# Nanobody candidates against a Sel1 repeat family protein from *Acinetobacter*

The target is a Sel1 repeat family protein from *Acinetobacter*, and the binder is a nanobody (VHH).

Target sequence: MASKQEDASAQNALGIIYLRGLGGDKDLSKGEYYYRLAANKNHENAQLQLALILLNSKKSNNLKEAKEWLEKASLNGNIEAKDKLREIENK

Starting design: QVQLVESGGGLVQPGGSLRLSCAASRSISRFYLMGWYRQAPGKERESVASHIVGPIINYADSVKGRFTISRDNAKNTVYLQMNSLKPEDTAVYYCTTLEYNYPYLSWGQGTQVTVSS

Predicted complex (target, then binder):
């Protein structure tokens, strides 16, 4: 359990690093990849960030997946995810 | 919030060397990124050297072979050895970190490096 959370925290950090180009060039594919790994390990910030990436796409299937991630992040205590989910549902 | 204090900047002639230090207010063994950025007059802040979680060390192309990043976990300090300095290296140098459980970069106040003939 603690080892899985440490892995998820490191993967979330790699998501941040690659998505934003910290200490190097941006790599949006690696950023999404690491966020997805962390999100699957129930890391709430990674779940939020993955959802935001999916919302920026123009594909309707990504909206459904993004809502699912926002719900999980919200249940894990992420207030921004809760607010974003409310915004989307208020269409 | 970790506090970061840079030191070791100064005025040096082209071809000279300087060693920058960055002392952290807590253990650096749990940082996911420790690095150096610089900002020259009229330019945007740019990455110079970074030690990223795992064995990843990145250098800007303009400093490869001349600059070396290193760390001393016992002293909670990160170093930038800067050799063969050029006027183009003139900038304020900032230490930065991405630490465990804090999803934002922390920055030092910067130290001035001036390379002039």
């Amino acid at each position: 359990m603690a080892s899985k959370q440490e892995d998820a925290s490191a993967q979330n950090a790699l998501g941040i690093i690659y998505l934003r180009g910290l200490g190097g060039d941006k790599d949006l594919s690696k950023g999404e990849y690491y966020y997805r790994l962390a999100a699957n390990k129930n890391h709430e910030n990674a779940q939020l960030q993955l959802a935001l990436i999916l919302l920026n796409s123009k594909k309707s299937n990504n909206l459904k997946e993004a809502k699912e991630w926002l719900e999980k992040a919200s249940l894990n205590g992420n207030i921004e995810a809760k607010d974003k989910l409310r915004e989307i549902e208020n269409k | 919030q970790v506090q970061l204090v840079e030191s070791g900047g100064g005025l040096v002639q082209p071809g000279g060397s300087l060693r920058l230090s960055c002392a952290a207010s807590r253990s650096i063994s749990r940082f996911y990124l420790m690095g150096w950025y610089r900002q020259a007059p009229g330019k945007e802040r740019e990455s110079v050297a970074s030690h990223i979680v795992g064995p990843i060390i990145n250098y800007a192309d303009s400093v490869k072979g001349r600059f070396t990043i290193s760390r001393d976990n016992a002293k909670n300090t990160v170093y930038l050895q800067m050799n063969s300095l050029k006027p183009e290296d003139t900038a304020v140098y900032y230490c930065t970190t991405l630490e465990y459980n804090y999803p934002y970069l922390s920055w030092g106040q910067g130290t001035q490096v001036t390379v002039s003939s």

Every structure and every effect on binding described here was computed, not measured.

## 1. Alanine in place of Pro103

The first candidate put alanine in place of Pro103, in CDR3 (binder numbering is sequential), and it ranked better than the starting design in silico. It became the current lead. Pro103 had made only slight contact with the target's Ile16 and Arg20, whereas Ala103 formed a hydrogen bond from its own backbone to Arg20. Two neighbouring contacts disappeared, Leu98 with Ala13 and Tyr100 with Ser9, while Tyr37 now packed on Gly23. Removing proline's rigid ring may have let the loop adopt a backbone shape that reaches Arg20.

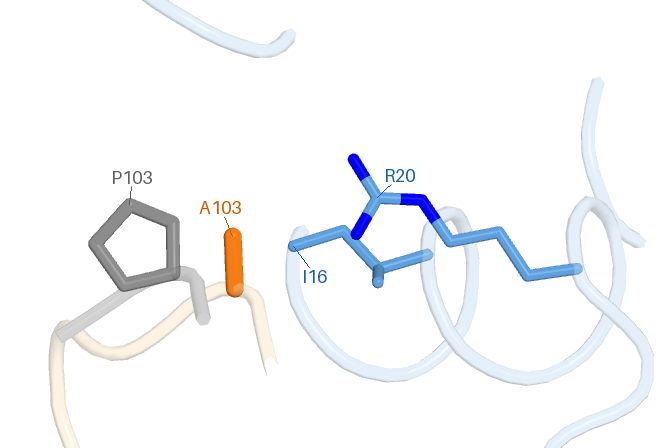
Alanine in place of Pro103 (old side chain gray, new one orange), with the target's Ile16 and Arg20 in blue. In every panel, a dashed line is a polar contact in that particular model; the text follows the consensus of the predictions, so the two can differ.

## 2. Glycine in place of Asn101

With glycine in place of Asn101, also in CDR3, predicted affinity was higher, and this candidate became the current lead. Neither residue had a steady contact with the target, so any benefit had to be indirect. The neighbours did change: the binder's Leu98 added a contact with the target's Leu22, and Tyr100 regained Ser9. Glycine is the most flexible residue, which may have helped the loop settle, though the contacts alone cannot prove it.

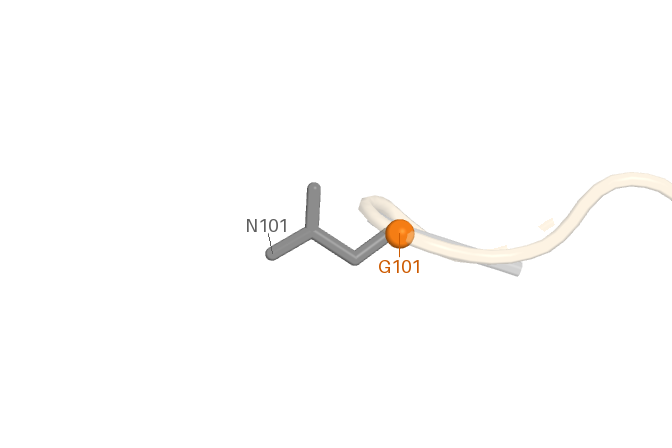
Glycine in place of Asn101, with no target residue close enough to be drawn.

## 3. Proline in place of Val53

Proline in place of Val53, in CDR2, underperformed the current lead by a wide margin in silico, and the lead was kept. Val53 had rested against Leu14 on the target's helix. With proline there, the model could not place the binder on the target with confidence, so there are no new contacts to read. A likely reason is that proline's rigid ring restricts the backbone in a way valine does not.

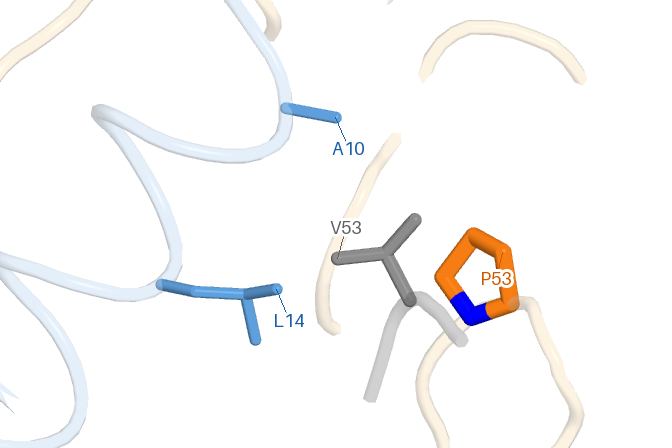
Proline in place of Val53, laid onto the earlier design's pose, with the target's Ala10 and Leu14.

## 4. Arginine in place of Asn58

This candidate carried arginine in place of Asn58, in CDR2. Its predicted affinity was about level with the current lead's, so the mutation was not carried forward. The side chain of Asn58 had hydrogen-bonded to the backbone of Gly23 in a target loop. That of Arg58 bonded instead to the backbone of Leu22 and Asp25 and packed against Gly24, while the binder's Ser50 picked up a bond to the backbone of Gly23. Arginine is longer but still polar, and it seems to have exchanged one workable set of loop contacts for another.

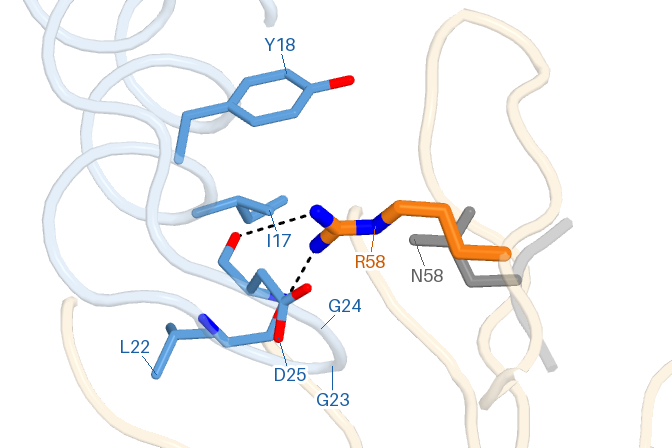
Arginine in place of Asn58, with the target's Ile17, Tyr18, Leu22, Gly23, Gly24 and Asp25.

## 5. Tryptophan in place of Leu98

Tryptophan in place of Leu98, in CDR3, ranked worse than the current lead and was dropped. The residue itself gained ground: Leu98 had packed on the target's Ile17 and Leu22, and Trp98 covered both plus Ile16. The losses lay elsewhere, as Tyr32 came away from Ser9, Ser47 from Gly23, and Asn58 gave up its hydrogen bond to the Gly23 backbone. The larger side chain may have disturbed its surroundings more than its added contact repaid.

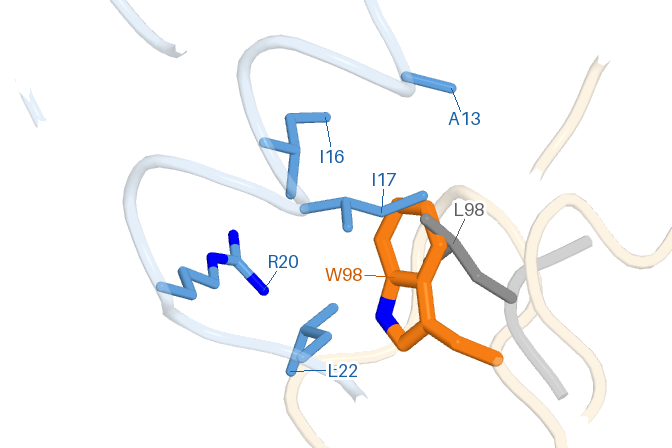
Tryptophan in place of Leu98, with the target's Ala13, Ile16, Ile17, Arg20 and Leu22.

## 6. Threonine in place of Leu33

Threonine in place of Leu33, in CDR1, was expected to reduce affinity strongly, and the current lead stayed. Leu33 had packed on the target's Ile17 and Leu22, two greasy residues. The threonine version gave no binding arrangement the model trusted. Threonine is smaller and more polar than leucine, so it probably fills this hydrophobic spot poorly.

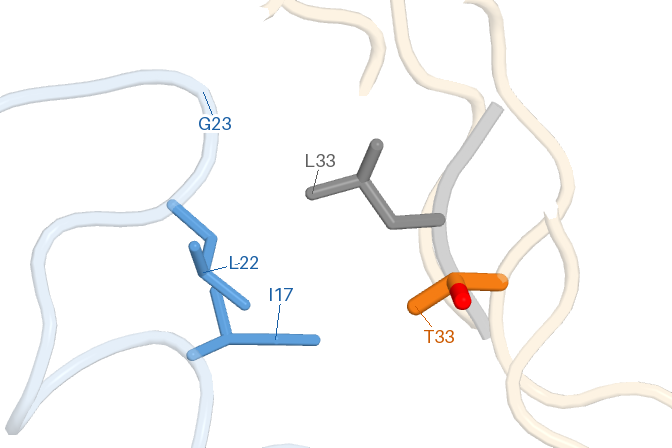
Threonine in place of Leu33, with the target's Ile17, Leu22 and Gly23.

## 7. Phenylalanine in place of Tyr32

When phenylalanine took the place of Tyr32, in CDR1, the modelled interaction got much weaker, and the mutation was rejected. Tyr32 had lain against the target's Ser9, Ala10 and Ala13. Phenylalanine keeps the aromatic ring and loses only the hydroxyl, yet the predicted placement became unreliable. Tyr32 had shown no hydrogen bond to the target, so its contacts do not explain so large a drop.

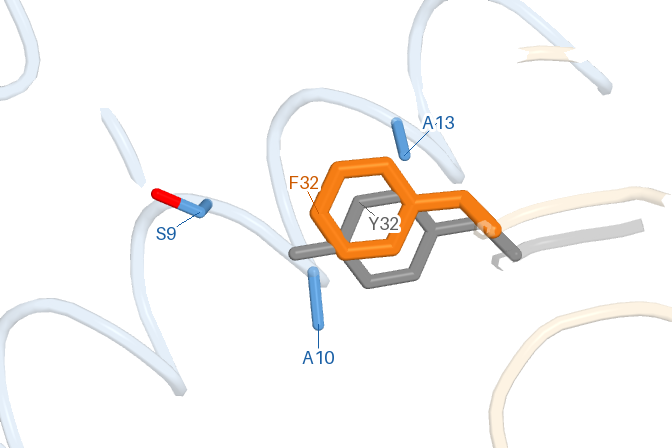
Phenylalanine in place of Tyr32, with the target's Ser9, Ala10 and Ala13.

## 8. Proline in place of Val53 and leucine in place of Gly54

Two neighbouring CDR2 mutations, proline in place of Val53 and leucine in place of Gly54, were tried together and ranked far worse than the current lead, which was retained. Val53 had packed on the target's Leu14; Gly54 had no steady contact. Again the model found no dependable placement. Proline alone had already failed this way in candidate 3, so Leu54 evidently did not rescue it, but its own effect remains unknown.

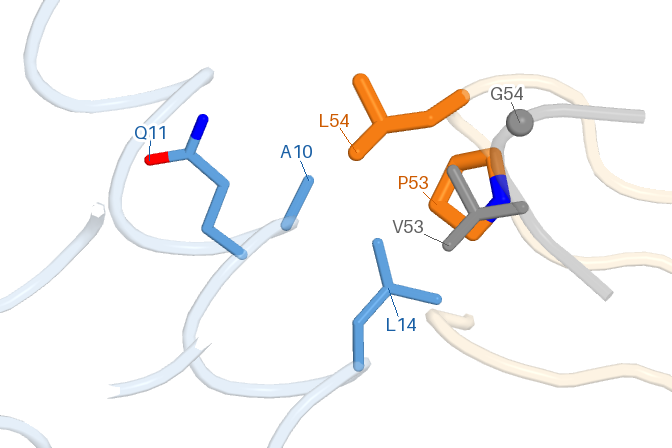
Proline in place of Val53 and leucine in place of Gly54, with the target's Ala10, Gln11 and Leu14.

## 9. Leucine in place of Ile52, arginine in place of Asn58 and tryptophan in place of Leu98

This candidate combined leucine in place of Ile52, arginine in place of Asn58 and tryptophan in place of Leu98. It outperformed the current lead in silico and replaced it. Ile52, in CDR2, had touched only the target's Ile17, while Leu52 also reached Leu14 and Tyr18. Arg58 hydrogen-bonded to the backbone of Leu22 and Gly23, and Trp98 again covered Ile16, Ile17 and Leu22. Nearby, the binder's Ile56 gained Leu14 and Tyr34, though Tyr32 and Tyr100 both lost Ser9. Arginine alone had been neutral and tryptophan alone unfavorable, so the gain may depend on Leu52 or on the combination; no candidate separated the two.

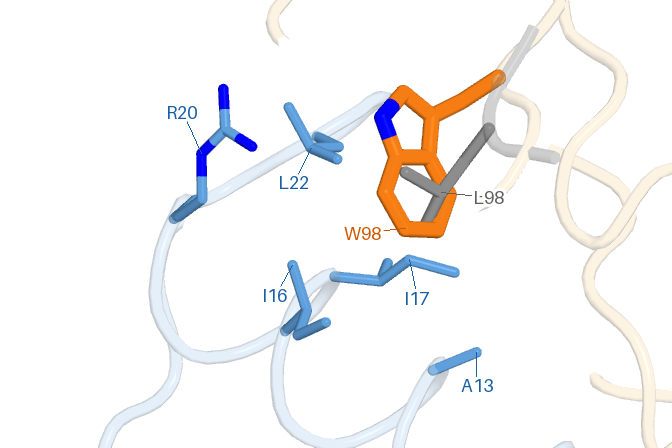
Tryptophan in place of Leu98, with the target's Ala13, Ile16, Ile17, Arg20 and Leu22.

## 10. Phenylalanine in place of Arg58

Phenylalanine in place of Arg58 gave a lower predicted affinity, and the current lead kept its arginine. Arg58 had bonded to the backbone of the target's Leu22 and Gly23; Phe58 could only pack on Gly23 and Gly24. Leu52 also lost Leu14 and Tyr18. New contacts appeared, namely a salt bridge from the binder's Arg30 to the target's Glu6 and a hydrogen bond from Tyr32 to Ser9, but they did not make up the difference. Phenylalanine's side chain cannot hydrogen-bond to this loop, which plausibly accounts for part of the decline.

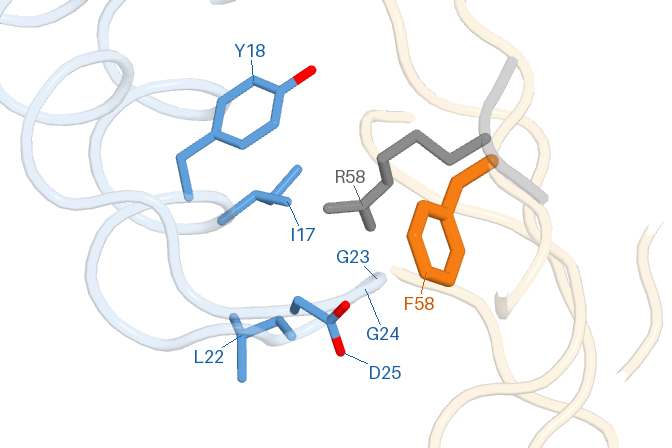
Phenylalanine in place of Arg58, with the target's Ile17, Tyr18, Leu22, Gly23, Gly24 and Asp25.

## 11. Asparagine in place of Leu52

Far weaker modelled binding followed from asparagine in place of Leu52, so the lead did not change. Leu52 had packed on the target's Leu14, Ile17 and Tyr18; Asn52 only grazed Leu14, Ile17 and Leu22. Arg58 gained Tyr18 and a bond to the Asp25 backbone, but lost its bond to Gly23. A polar side chain is a poor match for this largely hydrophobic patch, the likeliest cause of the drop.

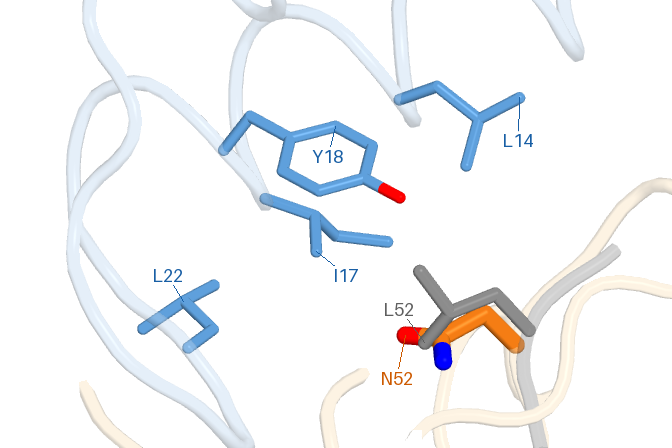
Asparagine in place of Leu52, with the target's Leu14, Ile17, Tyr18 and Leu22.

## 12. Arginine in place of Leu33, phenylalanine in place of Val53 and phenylalanine in place of Tyr100

Arginine in place of Leu33, phenylalanine in place of Val53 and phenylalanine in place of Tyr100 were introduced together, and the candidate ranked far worse than the current lead, which stood. Leu33 had packed on the target's Ile17 and Leu22, Val53 on Ala10 and Leu14, and Tyr100 on Ile16. None of these contacts could be traced in the variant, for want of a credible pose. A charged arginine facing hydrophobic residues is a plausible contributor, but the three mutations cannot be told apart.

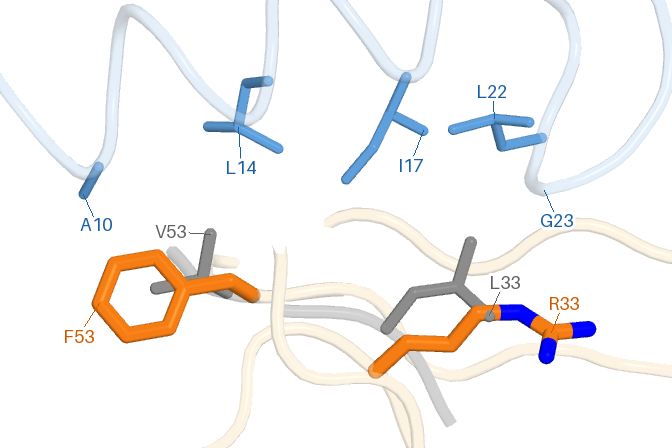
Phenylalanine in place of Val53 and arginine in place of Leu33, with the target's Ala10, Leu14, Ile17, Leu22 and Gly23.

## 13. Leucine in place of Ser50 and histidine in place of Tyr100

Leucine in place of Ser50, in CDR2, and histidine in place of Tyr100, in CDR3, were together expected to reduce affinity sharply; neither was kept. Ser50 had both packed on the target's Gly23 and hydrogen-bonded to its backbone, and Leu50 retained only the packing. Tyr100 had packed on Ile16, while His100 made just a slight contact with Ser9. Leucine's side chain cannot form the lost bond, which may have contributed, but the pair was never split.

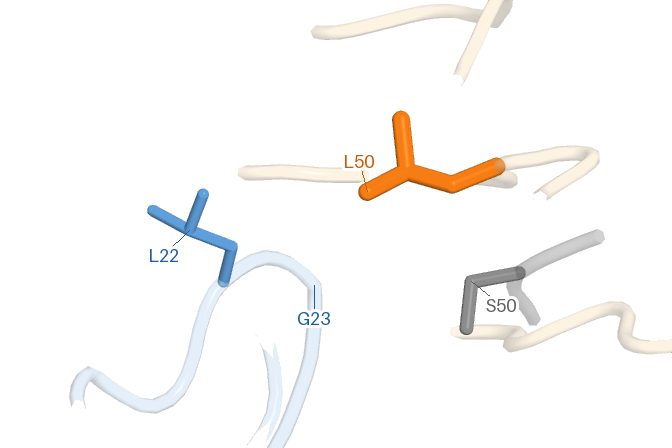
Leucine in place of Ser50, with the target's Leu22 and Gly23.

## 14. Phenylalanine in place of Leu33

Phenylalanine in place of Leu33 underperformed the current lead in silico and was not adopted. It kept leucine's contacts with the target's Ile17 and Leu22 and added Gly23. Meanwhile, Ser50 and Arg58 both lost their hydrogen bonds to the Gly23 backbone. The bulkier ring may have crowded the loop those bonds depend on.

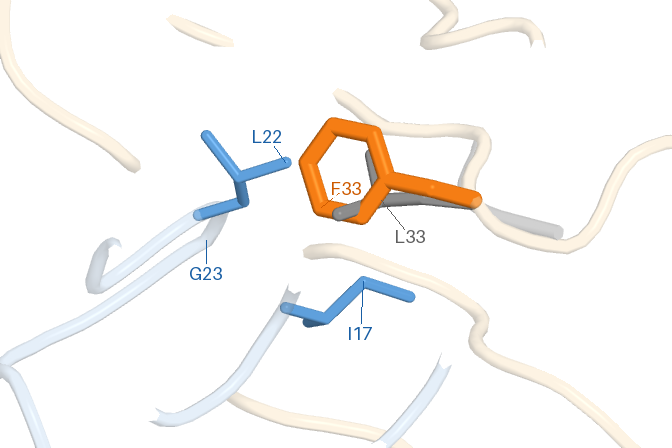
Phenylalanine in place of Leu33, with the target's Ile17, Leu22 and Gly23.

## 15. Phenylalanine in place of Trp98

Phenylalanine in place of Trp98 left predicted affinity essentially unchanged, so the current lead kept tryptophan. Both residues packed on the target's Ile16, Ile17 and Leu22. Around them, Arg58 exchanged its bonds to the backbone of Leu22 and Gly23 for packing on Tyr18 and Gly24. Either large aromatic ring appears able to cover this hydrophobic patch.

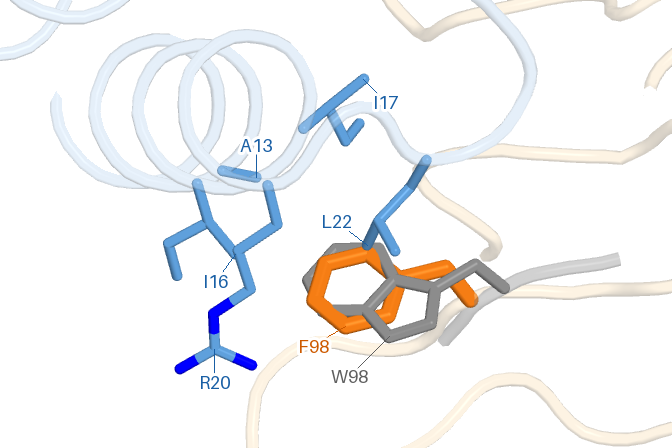
Phenylalanine in place of Trp98, with the target's Ala13, Ile16, Ile17, Arg20 and Leu22.

## 16. Serine in place of Tyr32 and glutamine in place of Tyr102

Serine in place of Tyr32 and glutamine in place of Tyr102, in CDR3, were tested as a pair, which ranked better than the current lead and took its place. Tyr32 had packed on the target's Ala10 and Ala13, while Ser32 only brushed Ala13 and Ile17. Residue 102 touched Arg20 lightly both before and after. Ile56 also lost Tyr34. The contacts therefore do not explain the improvement, and neither mutation can be credited alone.

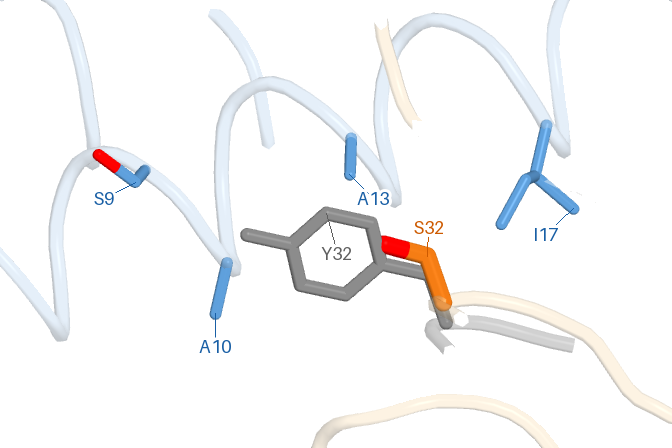
Serine in place of Tyr32, with the target's Ser9, Ala10, Ala13 and Ile17.

## The final lead

Candidate 16 was the best overall. It ranked far better than the starting design, with a confidently predicted interface, and it carries Ser32, Leu52, Arg58, Trp98, Gly101, Gln102 and Ala103.

Final design: QVQLVESGGGLVQPGGSLRLSCAASRSISRFSLMGWYRQAPGKERESVASHLVGPIIRYADSVKGRFTISRDNAKNTVYLQMNSLKPEDTAVYYCTTWEYGQAYLSWGQGTQVTVSS

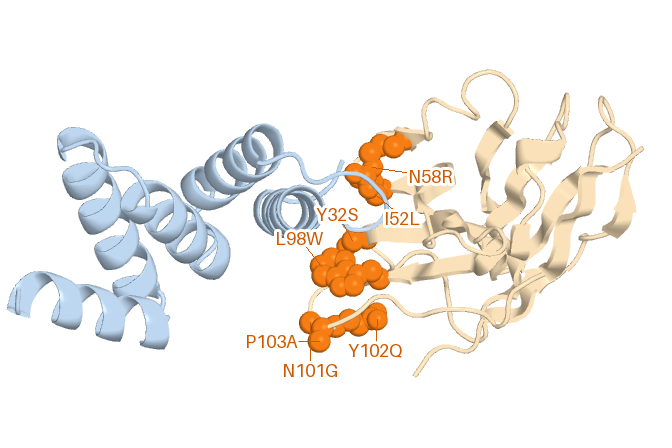
The whole final complex, with the target pale blue, the binder pale orange and the side chains that differ from the start shown as orange spheres.

## What this target wants from a binder

The predictions favor a hydrophobic centre on the target's helix, around Leu14, Ile16 and Ile17, bordered by polar contacts to the loop at Leu22 and Gly23.

For the centre, they favor leucine at 33, since threonine and phenylalanine both ranked lower there. Leucine also suits 52, where asparagine did badly. Valine is the safest choice at 53: proline failed, and phenylalanine failed in a mixed set. At 98, tryptophan and phenylalanine were equivalent in the later lead, but tryptophan had hurt an earlier one, so the surroundings matter.

For the loop, a side chain that can hydrogen-bond is favored at 58, where arginine beat phenylalanine. Serine at 50 and Tyr37 also bond to the Gly23 backbone in the final model, although Ser50 was challenged only alongside another mutation.

Position 32 resists a simple rule, because phenylalanine failed in one lead and serine came with a gain in a later one. Residues 101 and 103 suggest that small CDR3 changes can help with little or no side-chain contact. The main things to avoid are proline at 53 and polar replacements in the hydrophobic centre.